Q: What surface does the binder cover on this target, a Myb/SANT-like DNA-binding domain-containing protein from Gammaproteobacteria?

The target sequence is MEKKELERLEKHIADVIRQSGIKPLRESLNKTIFLLSFGGLKSMQKVFDEAFDEITEARKYRSWQRITDCLNENTPYNLTLLTVKTMYKRSKKKRGNNQTE

The starting minibinder is SQEAKKKMLRDALKAALNFIKKYQKKLEKEKAKAKDTKRIERKLKSLDKIEKMAKDAISDKKLSVETLATALEKVHAKIKAVVN

Predicted starting complex, target first:
């Protein structure tokens, strides 16, 4: 009973999210997943630098844990939450953000 | 329009609140019959926190579409964790 009602709620929420224009997380991370999977000689830090804008956008509505899980599910890597956050922080610093507060 | 999207997101948060209220009522009935209520009480406390999160998001008219969507997904995920 509760699980059936929860499934109905889940479908409704997914539809509302889709109609609001927010992309599924996998689609939101397409470039990052591609670079991690097929970037060959690129260091991991360079991947995050190149995918910075995409990851920033995804972070607006997803947790770091969800982003990390998505990357691990769709690439051969086994990234930790700490690694993802650290690489992103380094990429953000390279961008010279004058308004960090 | 952005206001129409905000309304859809707030309405979905209200639907989540309705689910929470129904499940709270069921858990209170189960609690009244249970010999060991510890797990039920933990669920009720979690639902109270989720309910506040949803109500706060609905009432804050300054929230963007993106922030409302984030709140909705967080509320949904936390409900799933309590039910499962």
């Amino acid at each position: 009973m509760e699980k059936k009602e929860l499934e109905r709620l889940e479908k409704h929420i997914a539809d509302v999210i889709r109609q609001s224009g927010i992309k599924p997380l996998r689609e939101s991370l397409n470039k990052t997943i591609f670079l991690l999977s097929f970037g060959g000689l690129k260091s991991m830090q360079k991947v995050f630098d190149e995918a910075f804008d995409e990851i920033t956008e995804a972070r607006k509505y997803r947790s770091w844990q969800r982003i990390t899980d998505c990357l691990n599910e769709n690439t051969p890597y086994n990234l930790t939450l700490l690694t993802v956050k650290t690489m992103y922080k380094r990429s953000k610093k390279k961008r010279g953000n004058n308004q960090t507060e | 329009s952005q206001e129409a999207k905000k309304k859809m997101l707030r309405d979905a948060l209200k639907a989540a609140l309705n689910f929470i209220k129904k499940y709270q009522k069921k858990l209170e009935k189960e609690k009244a019959k249970a010999k060991d209520t510890k797990r039920i009480e933990r669920k009720l406390k979690s639902l109270d926190k989720i309910e506040k999160m949803a109500k706060d998001a609905i009432s804050d008219k300054k929230l963007s579409v993106e922030t409302l969507a984030t709140a909705l997904e967080k509320v949904h995920a936390k409900i799933k964790a309590v039910v499962n």

A: Binder helices 1 and 3 cover a largely hydrophobic helical face of the target, including Leu6, Leu9, Ile13, Val16 and Ile17, and reach its loop residues Ile22 and Arg62. All structures and outcomes here are computed predictions of the interface, not measurements.

Q: The first round is Ala69Arg, in binder helix 3, where alanine rests against target Ile22. What happens?

A: The predicted effect is neutral, so the starting sequence remains the working design. Arginine lies against target Ile17 and Ser20 instead, apparently trading one contact for others of similar worth.

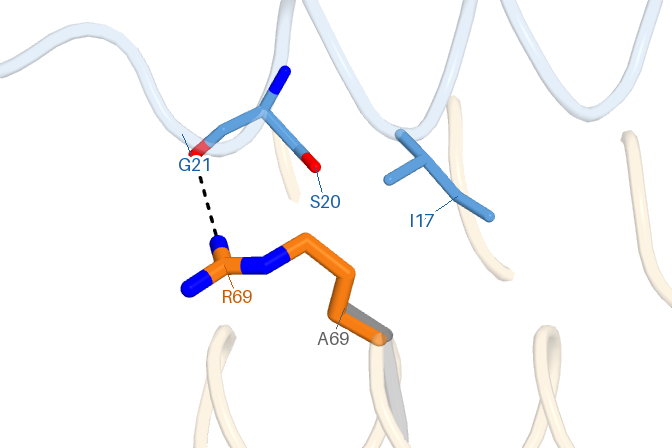
Ala69Arg near target Ile17, Ser20 and Gly21, with the old side chain gray, the new one orange and target residues blue. Dashes in these pictures mark polar contacts in a single prediction; the discussion ignores those that don't recur across predictions.

Q: What about Thr70Asp/Glu73Leu in helix 3? Threonine grazes target Tyr61, while glutamate touches target Ile17 and pairs with Arg62.

A: The modelled interface improves, and both swaps are kept. Asp70 takes over the salt bridge to target Arg62 and hydrogen-bonds to the Leu25 backbone, while Leu73 packs against target Ile17 and Pro24. Together they probably sort charge and hydrophobicity into more suitable places.

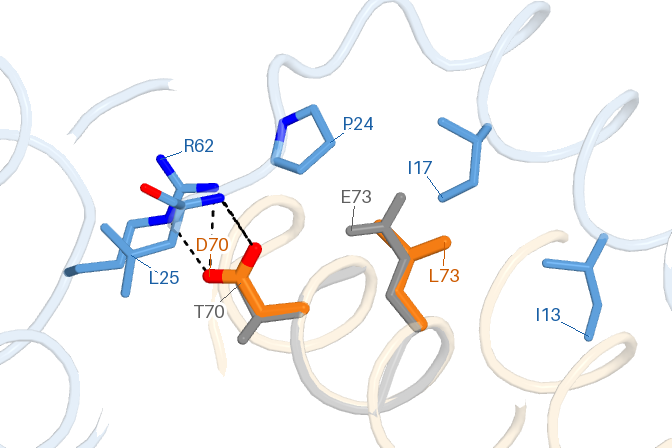
Thr70Asp/Glu73Leu with target Ile13, Ile17, Pro24, Leu25 and Arg62.

Q: And Lys5Tyr/Val83Arg? Lysine, in helix 1, hydrogen-bonds to the backbone of target Ser20; valine, ending helix 3, touches target Leu6.

A: This is a much poorer predicted binder, and it is discarded. No reliable bound arrangement emerges, so contacts cannot explain the result or assign it to either swap.

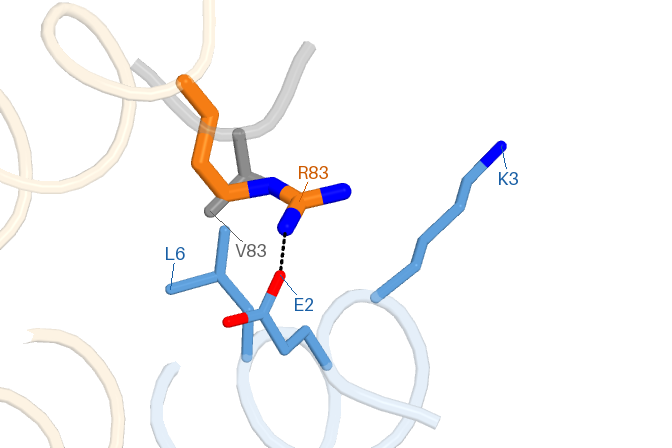
Val83Arg with target Glu2, Lys3 and Leu6.

Q: Glu66His/Leu72Ile/His76Lys follows, all in helix 3. Glutamate touches target Tyr61 and Arg62, leucine touches Ile13, and histidine touches Glu10 and Ile13.

A: The predicted effect is positive, and all three join the working design. His66 adds target Ile22 to its partners, while Ile72 and Lys76 keep their predecessors' contacts. The ring may fill its space better, and lysine may suit the acidic target Glu10, but their contributions cannot be separated.

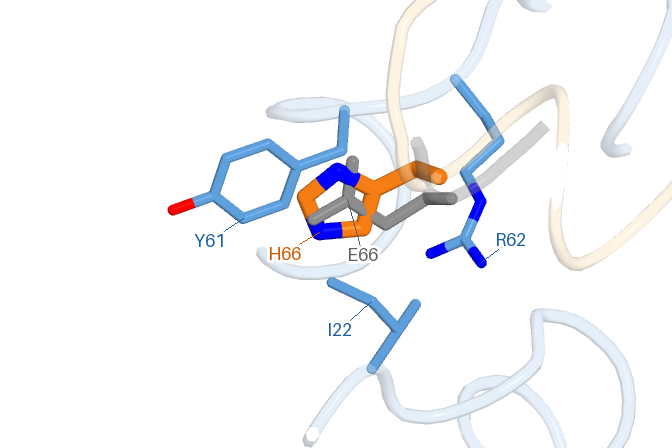
Glu66His with target Ile22, Tyr61 and Arg62.

Q: How does Ile79Trp/Val83Lys fare? Near the end of helix 3, isoleucine brushes target Leu6 and Leu9, and valine sits on Leu6.

A: The modelled interface deteriorates, so neither stays. Both new residues touch target Leu6, but binder Lys80 loses that contact and its salt bridge to target Glu10. The larger side chains may be displacing a useful neighbour.

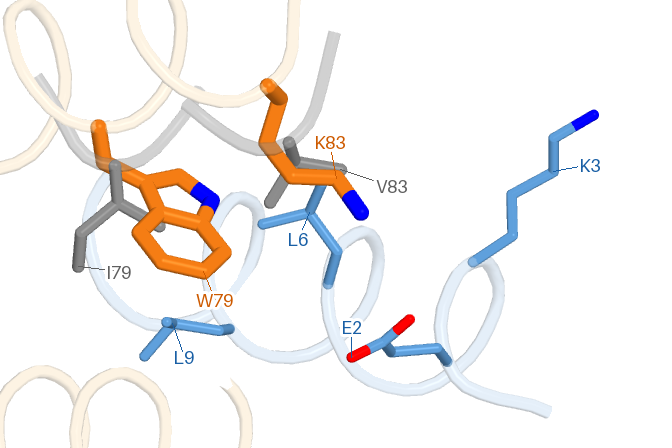
Ile79Trp/Val83Lys with target Glu2, Lys3, Leu6 and Leu9.

Q: What of Thr67Asp, where the helix 3 threonine has no lasting contact with the target?

A: It gives a better predicted binder and is carried forward. Aspartate forms a salt bridge with target Arg66. As the only swap, it earns the credit, most likely by complementing this basic patch.

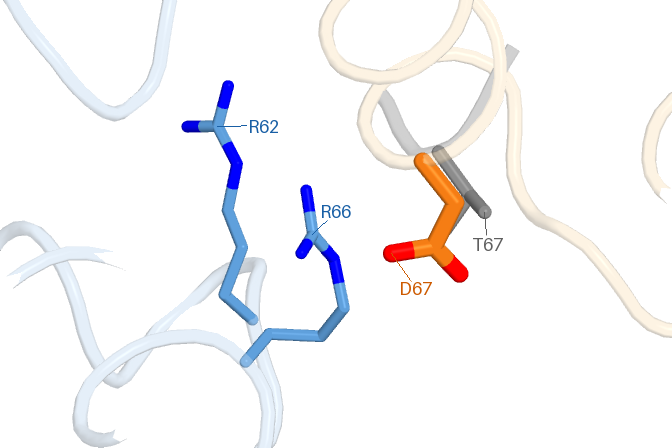
Thr67Asp with target Arg62 and Arg66.

Q: Consider His66Asn/Asp70Lys/Lys80Ala. Histidine touches target Ile22, Tyr61 and Arg62; aspartate holds Leu25 and Arg62; lysine touches Leu6 and pairs with Glu10.

A: The predicted effect is strongly negative, and the set is dropped. Asn66 and Lys70 gather around target Tyr61, with Lys70 hydrogen-bonding to the target's Lys60 backbone, while Ala80 scarcely reaches anything. Losing salt bridges at both ends of helix 3 probably outweighs the new contacts.

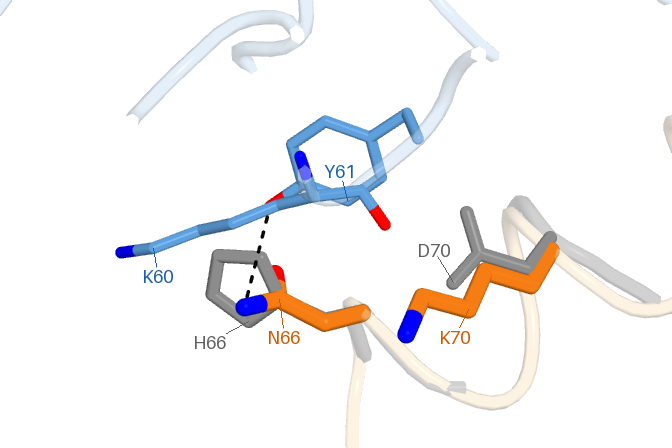
His66Asn/Asp70Lys with target Lys60 and Tyr61.

Q: What about Lys26Trp/Asp70Thr/Val83Leu? The helix 1 lysine pairs with target Glu2, aspartate engages Leu25 and Arg62, and valine touches Leu6.

A: The design is a far poorer predicted binder and is set aside. It has no dependable docked position to inspect. Removing the charged partners of target Glu2 and Arg62 is a plausible cause.

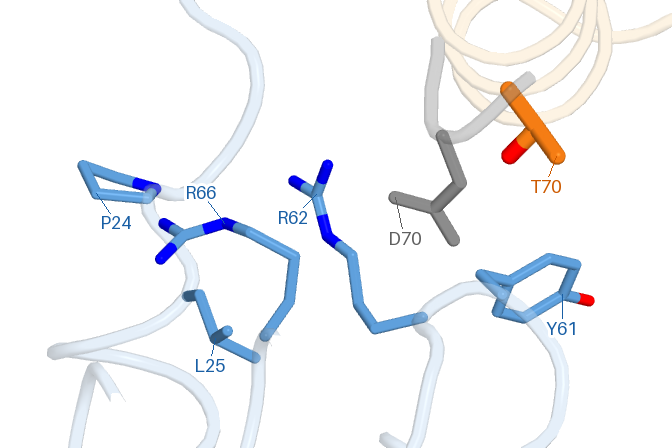
Asp70Thr with target Pro24, Leu25, Tyr61, Arg62 and Arg66.

Q: And Asp70Thr alone, replacing that same partner of target Leu25 and Arg62?

A: The modelled interface deteriorates sharply, so aspartate stays. Threonine touches only target Tyr61, losing the backbone hydrogen bond and salt bridge, and binder Asp67 also lets go of target Arg66. The carboxylate seems to anchor this whole region, and its loss could suffice to explain the previous round.

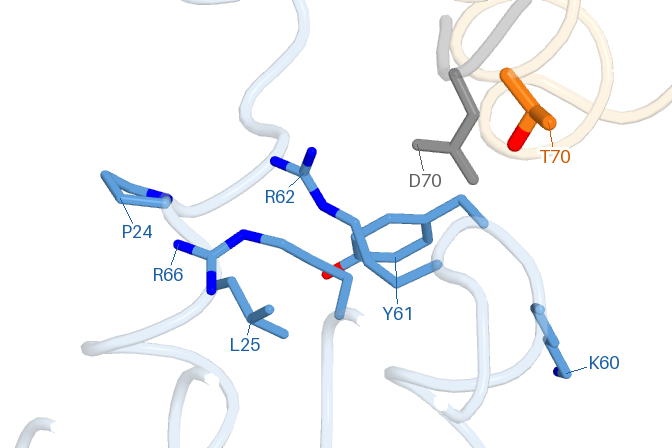
Asp70Thr with target Pro24, Leu25, Lys60, Tyr61, Arg62 and Arg66.

Q: In helix 1, Ala15Glu replaces an alanine that only skims target Leu9 and His12. Does it matter?

A: The predicted effect is negligible, and the swap is not adopted. Glutamate reaches target His12, but that extra contact appears to be worth little.

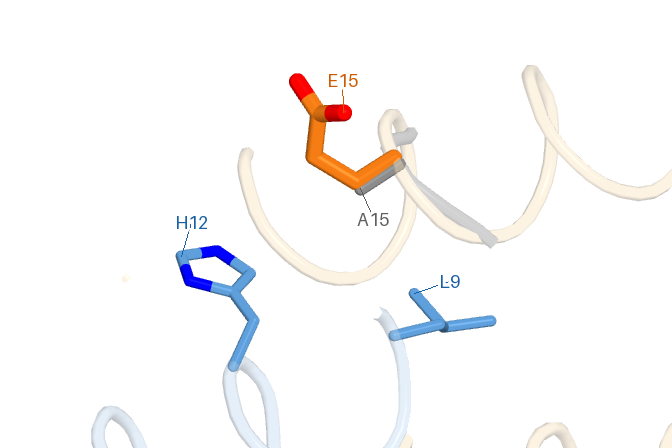
Ala15Glu with target Leu9 and His12.

Q: How about His66Gln/Lys74Pro? Histidine lies against target Ile22, Tyr61 and Arg62, and lysine pairs with the target's Glu73.

A: The predicted effect is heavily negative, leaving the working design unchanged. Gln66 loses target Tyr61, Pro74 has no stable partner, and binder Asp67 loses its salt bridge. Proline lacks a backbone NH and may distort the middle of helix 3, though glutamine could share the blame.

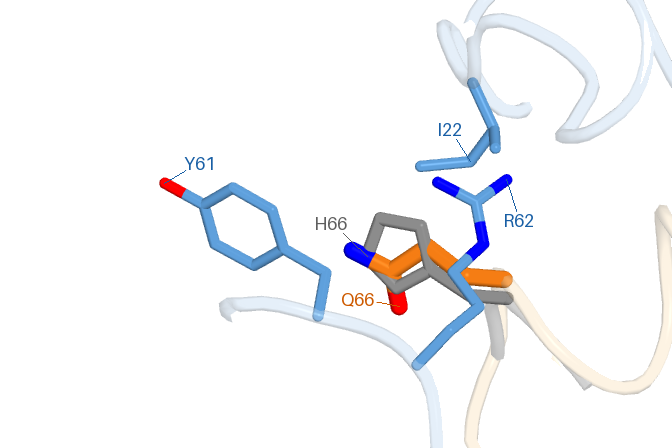
His66Gln with target Ile22, Tyr61 and Arg62.

Q: What does Ala16His/Phe19Tyr do in helix 1? Alanine touches target Leu9, and phenylalanine covers Glu5, Leu6 and Leu9.

A: It yields a poorer predicted binder and is rejected. Tyr19 keeps the same partners and His16 adds target Ile13, but binder Met8 and Ala12 lose contact with target Gln19, Ser20 and Val16. Added bulk may lever that part of the helix away.

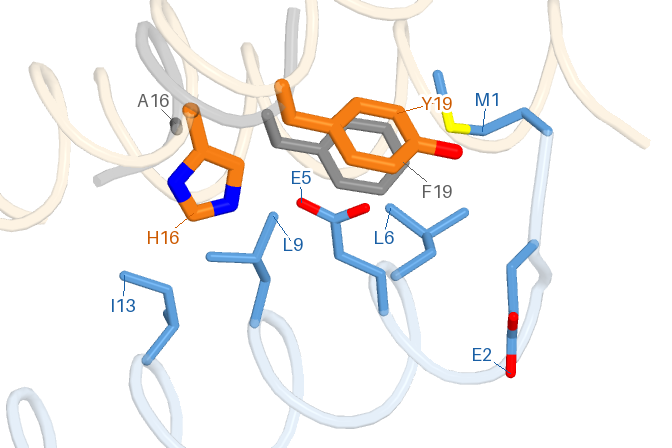
Ala16His/Phe19Tyr with target Met1, Glu2, Glu5, Leu6, Leu9 and Ile13.

Q: And Leu9Val/Lys74Gln? The binder's leucine, in helix 1, meets target Val16, and its lysine pairs with target Glu73.

A: The modelled interface deteriorates, and both are left behind. Valine hardly reaches target Val16, glutamine finds no regular partner, and the bridge from binder Asp67 to target Arg66 disappears. Shorter reach, lost charge or both could be responsible.

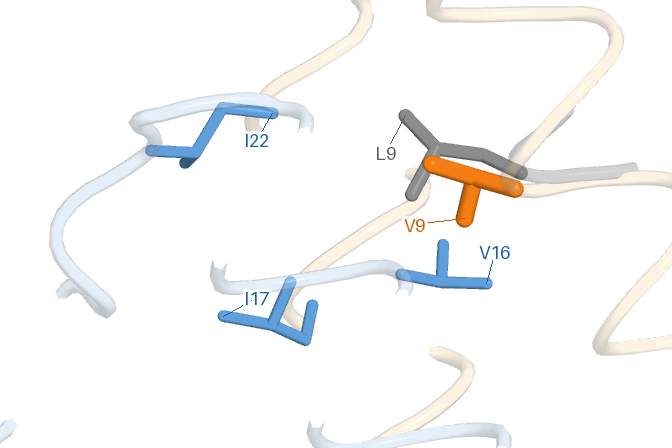
Leu9Val with target Val16, Ile17 and Ile22.

Q: Asp70Glu lengthens the acid that engages target Leu25 and Arg62. What follows?

A: The predicted effect is negative, so Asp70 remains. Glutamate keeps the backbone hydrogen bond and salt bridge but no longer nestles against target Leu25. Charge alone seems insufficient, and the shorter acid probably fits with less strain.

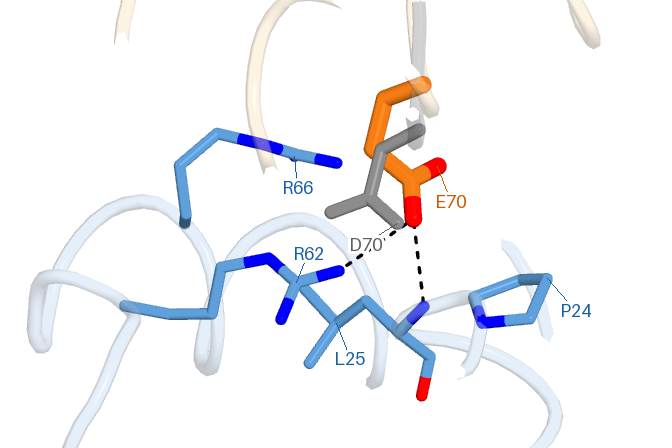
Asp70Glu with target Pro24, Leu25, Arg62 and Arg66.

Q: What about Tyr23Glu/Glu30Asp in helix 1? Tyrosine rests on target Glu2, and glutamate sits near that same negative charge.

A: The modelled interface is about as good as before, and the pair is not kept. Asp30 is out of steady contact, while Glu23 now lies near target Glu2. One repulsion may simply replace another.

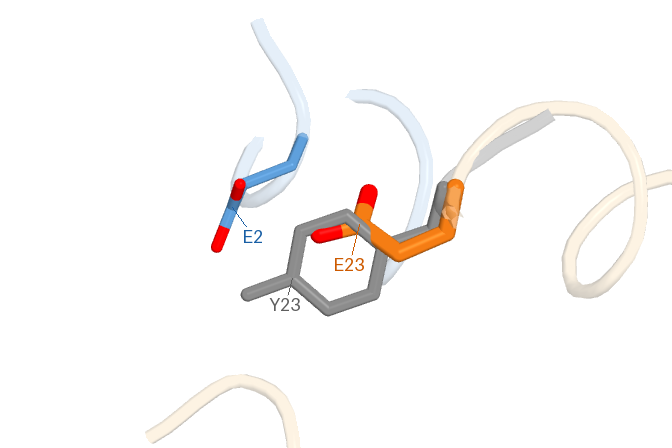
Tyr23Glu with target Glu2.

Q: Lys6Ala/Ala15Pro also lies in helix 1. Lysine makes no consistent target contact, and alanine grazes target Leu9 and His12.

A: This is a better predicted binder, and it becomes the working design. Pro15 settles against target His12 and Ala6 has no partner, while binder Lys5 and Leu9 lose packing against target Ser20 and Val16. The contacts do not explain the gain. Proline might subtly reshape the helix, but neither swap is tested alone.

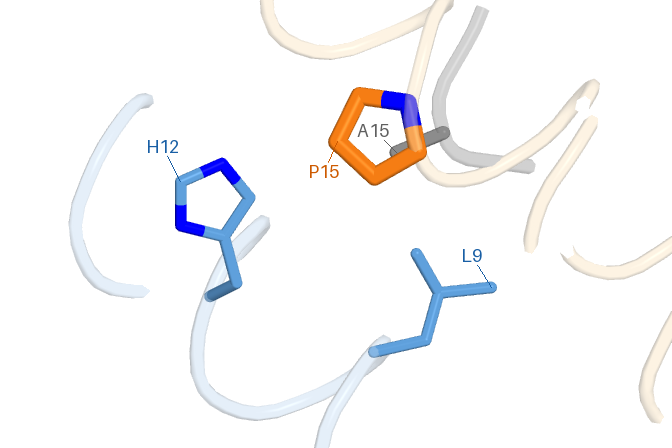
Ala15Pro with target Leu9 and His12.

Q: What happens with Ala12Leu/Ser64Gly/Asp70Glu? Alanine, in helix 1, touches target Val16; serine, in a loop, brushes Tyr61; aspartate holds Leu25 and Arg62.

A: The modelled interface deteriorates greatly, so none is retained. Gly64 makes no lasting contact. Leu12 adds target His12 and Ile13, and Glu70 keeps its partners and adds Arg66, yet binder Met8 and Ala16 lose packing. Leucine may wedge helix 1 outward, compounding the cost seen with Glu70 alone.

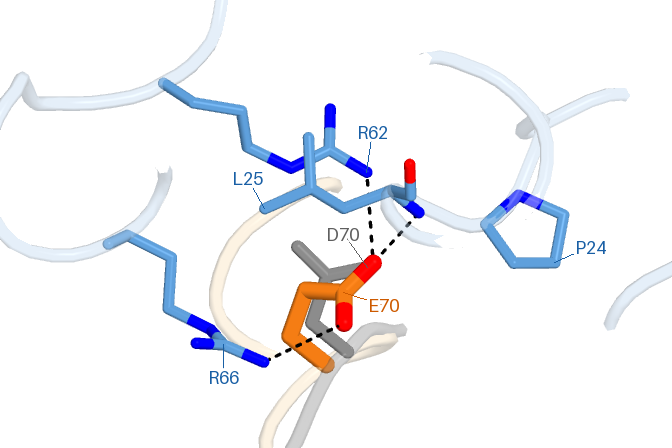
Asp70Glu with target Pro24, Leu25, Arg62 and Arg66.

Q: And Ala12Glu/Ala69Gly, where the alanines touch target Val16 and Ile22 respectively?

A: The predicted effect is negative, and both alanines stay. Glu12 hydrogen-bonds to target His12 and touches Ile13 and Val16, but Gly69 and binder Val65 lose their hold on target Ile22. Placing a charge against hydrophobic residues, or loosening helix 3 with glycine, may cost more than the hydrogen bond returns.

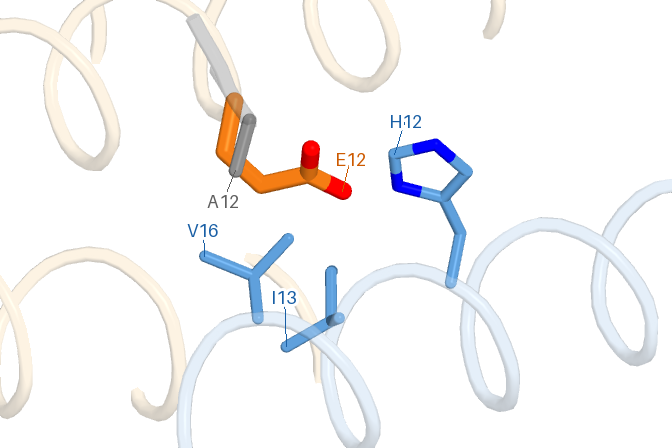
Ala12Glu with target His12, Ile13 and Val16.

Q: How does His66Glu/Asp70Ser fare? Histidine contacts target Ile22, Tyr61 and Arg62, and aspartate contacts Leu25 and Arg62.

A: It is a much poorer predicted binder and is not taken up. Glu66 bridges to target Arg62 and Arg66 but gives up Ile22 and Tyr61, while Ser70 has no firm contact. An acid one turn away apparently cannot replace Asp70, which also engages the target backbone.

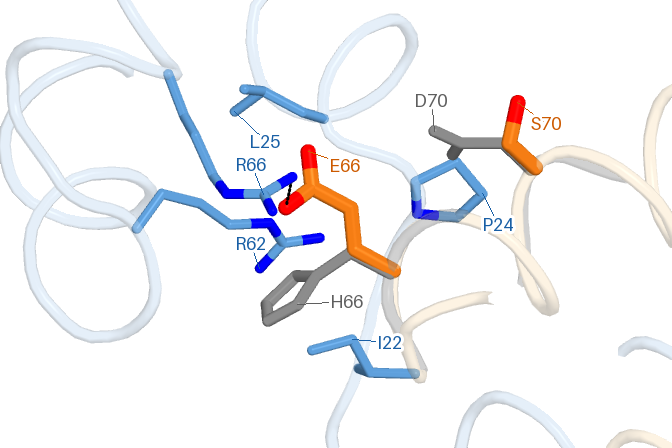
His66Glu/Asp70Ser with target Ile22, Pro24, Leu25, Arg62 and Arg66.

Q: Which design comes out best overall?

A: The one carrying Lys6Ala/Ala15Pro/Glu66His/Thr67Asp/Thr70Asp/Leu72Ile/Glu73Leu/His76Lys. It is a far better predicted binder than the start, with a confidently modelled interface.

Its sequence is SQEAKAKMLRDALKPALNFIKKYQKKLEKEKAKAKDTKRIERKLKSLDKIEKMAKDAISDKKLSVHDLADAILKVKAKIKAVVN

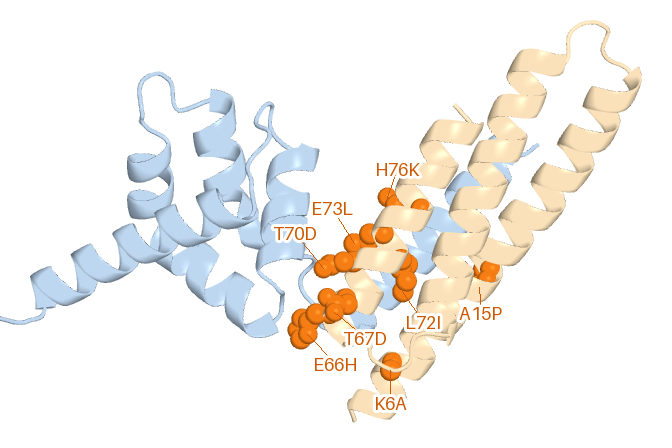
The final complex, with the target pale blue, the binder pale orange and side chains that differ from the start as orange spheres.

Q: What does this target want from a binder?

A: The predictions most clearly favor acids facing its basic patch. Binder Asp70 engages target Arg62 and the Leu25 backbone, where threonine and even glutamate fare worse, and binder Asp67 pairs with target Arg66.

Other preferences rest on combined swaps and are less certain. The favored binder covers the hydrophobic face with Phe19, Ile72, Leu73 and Val83, and sets His66 against target Ile22 and Tyr61. Its small Ala12, Ala16 and Ala69 sit close to the target, and its Lys26, Lys74 and Lys80 meet target Glu2, Glu73 and Glu10.

The predictions argue against replacing binder Asp70 and, more tentatively, against stripping those lysines, adding bulk at binder positions 12, 16, 79 or 83, or putting proline or glycine within helix 3. They favor new contacts that leave the neighbouring ones intact.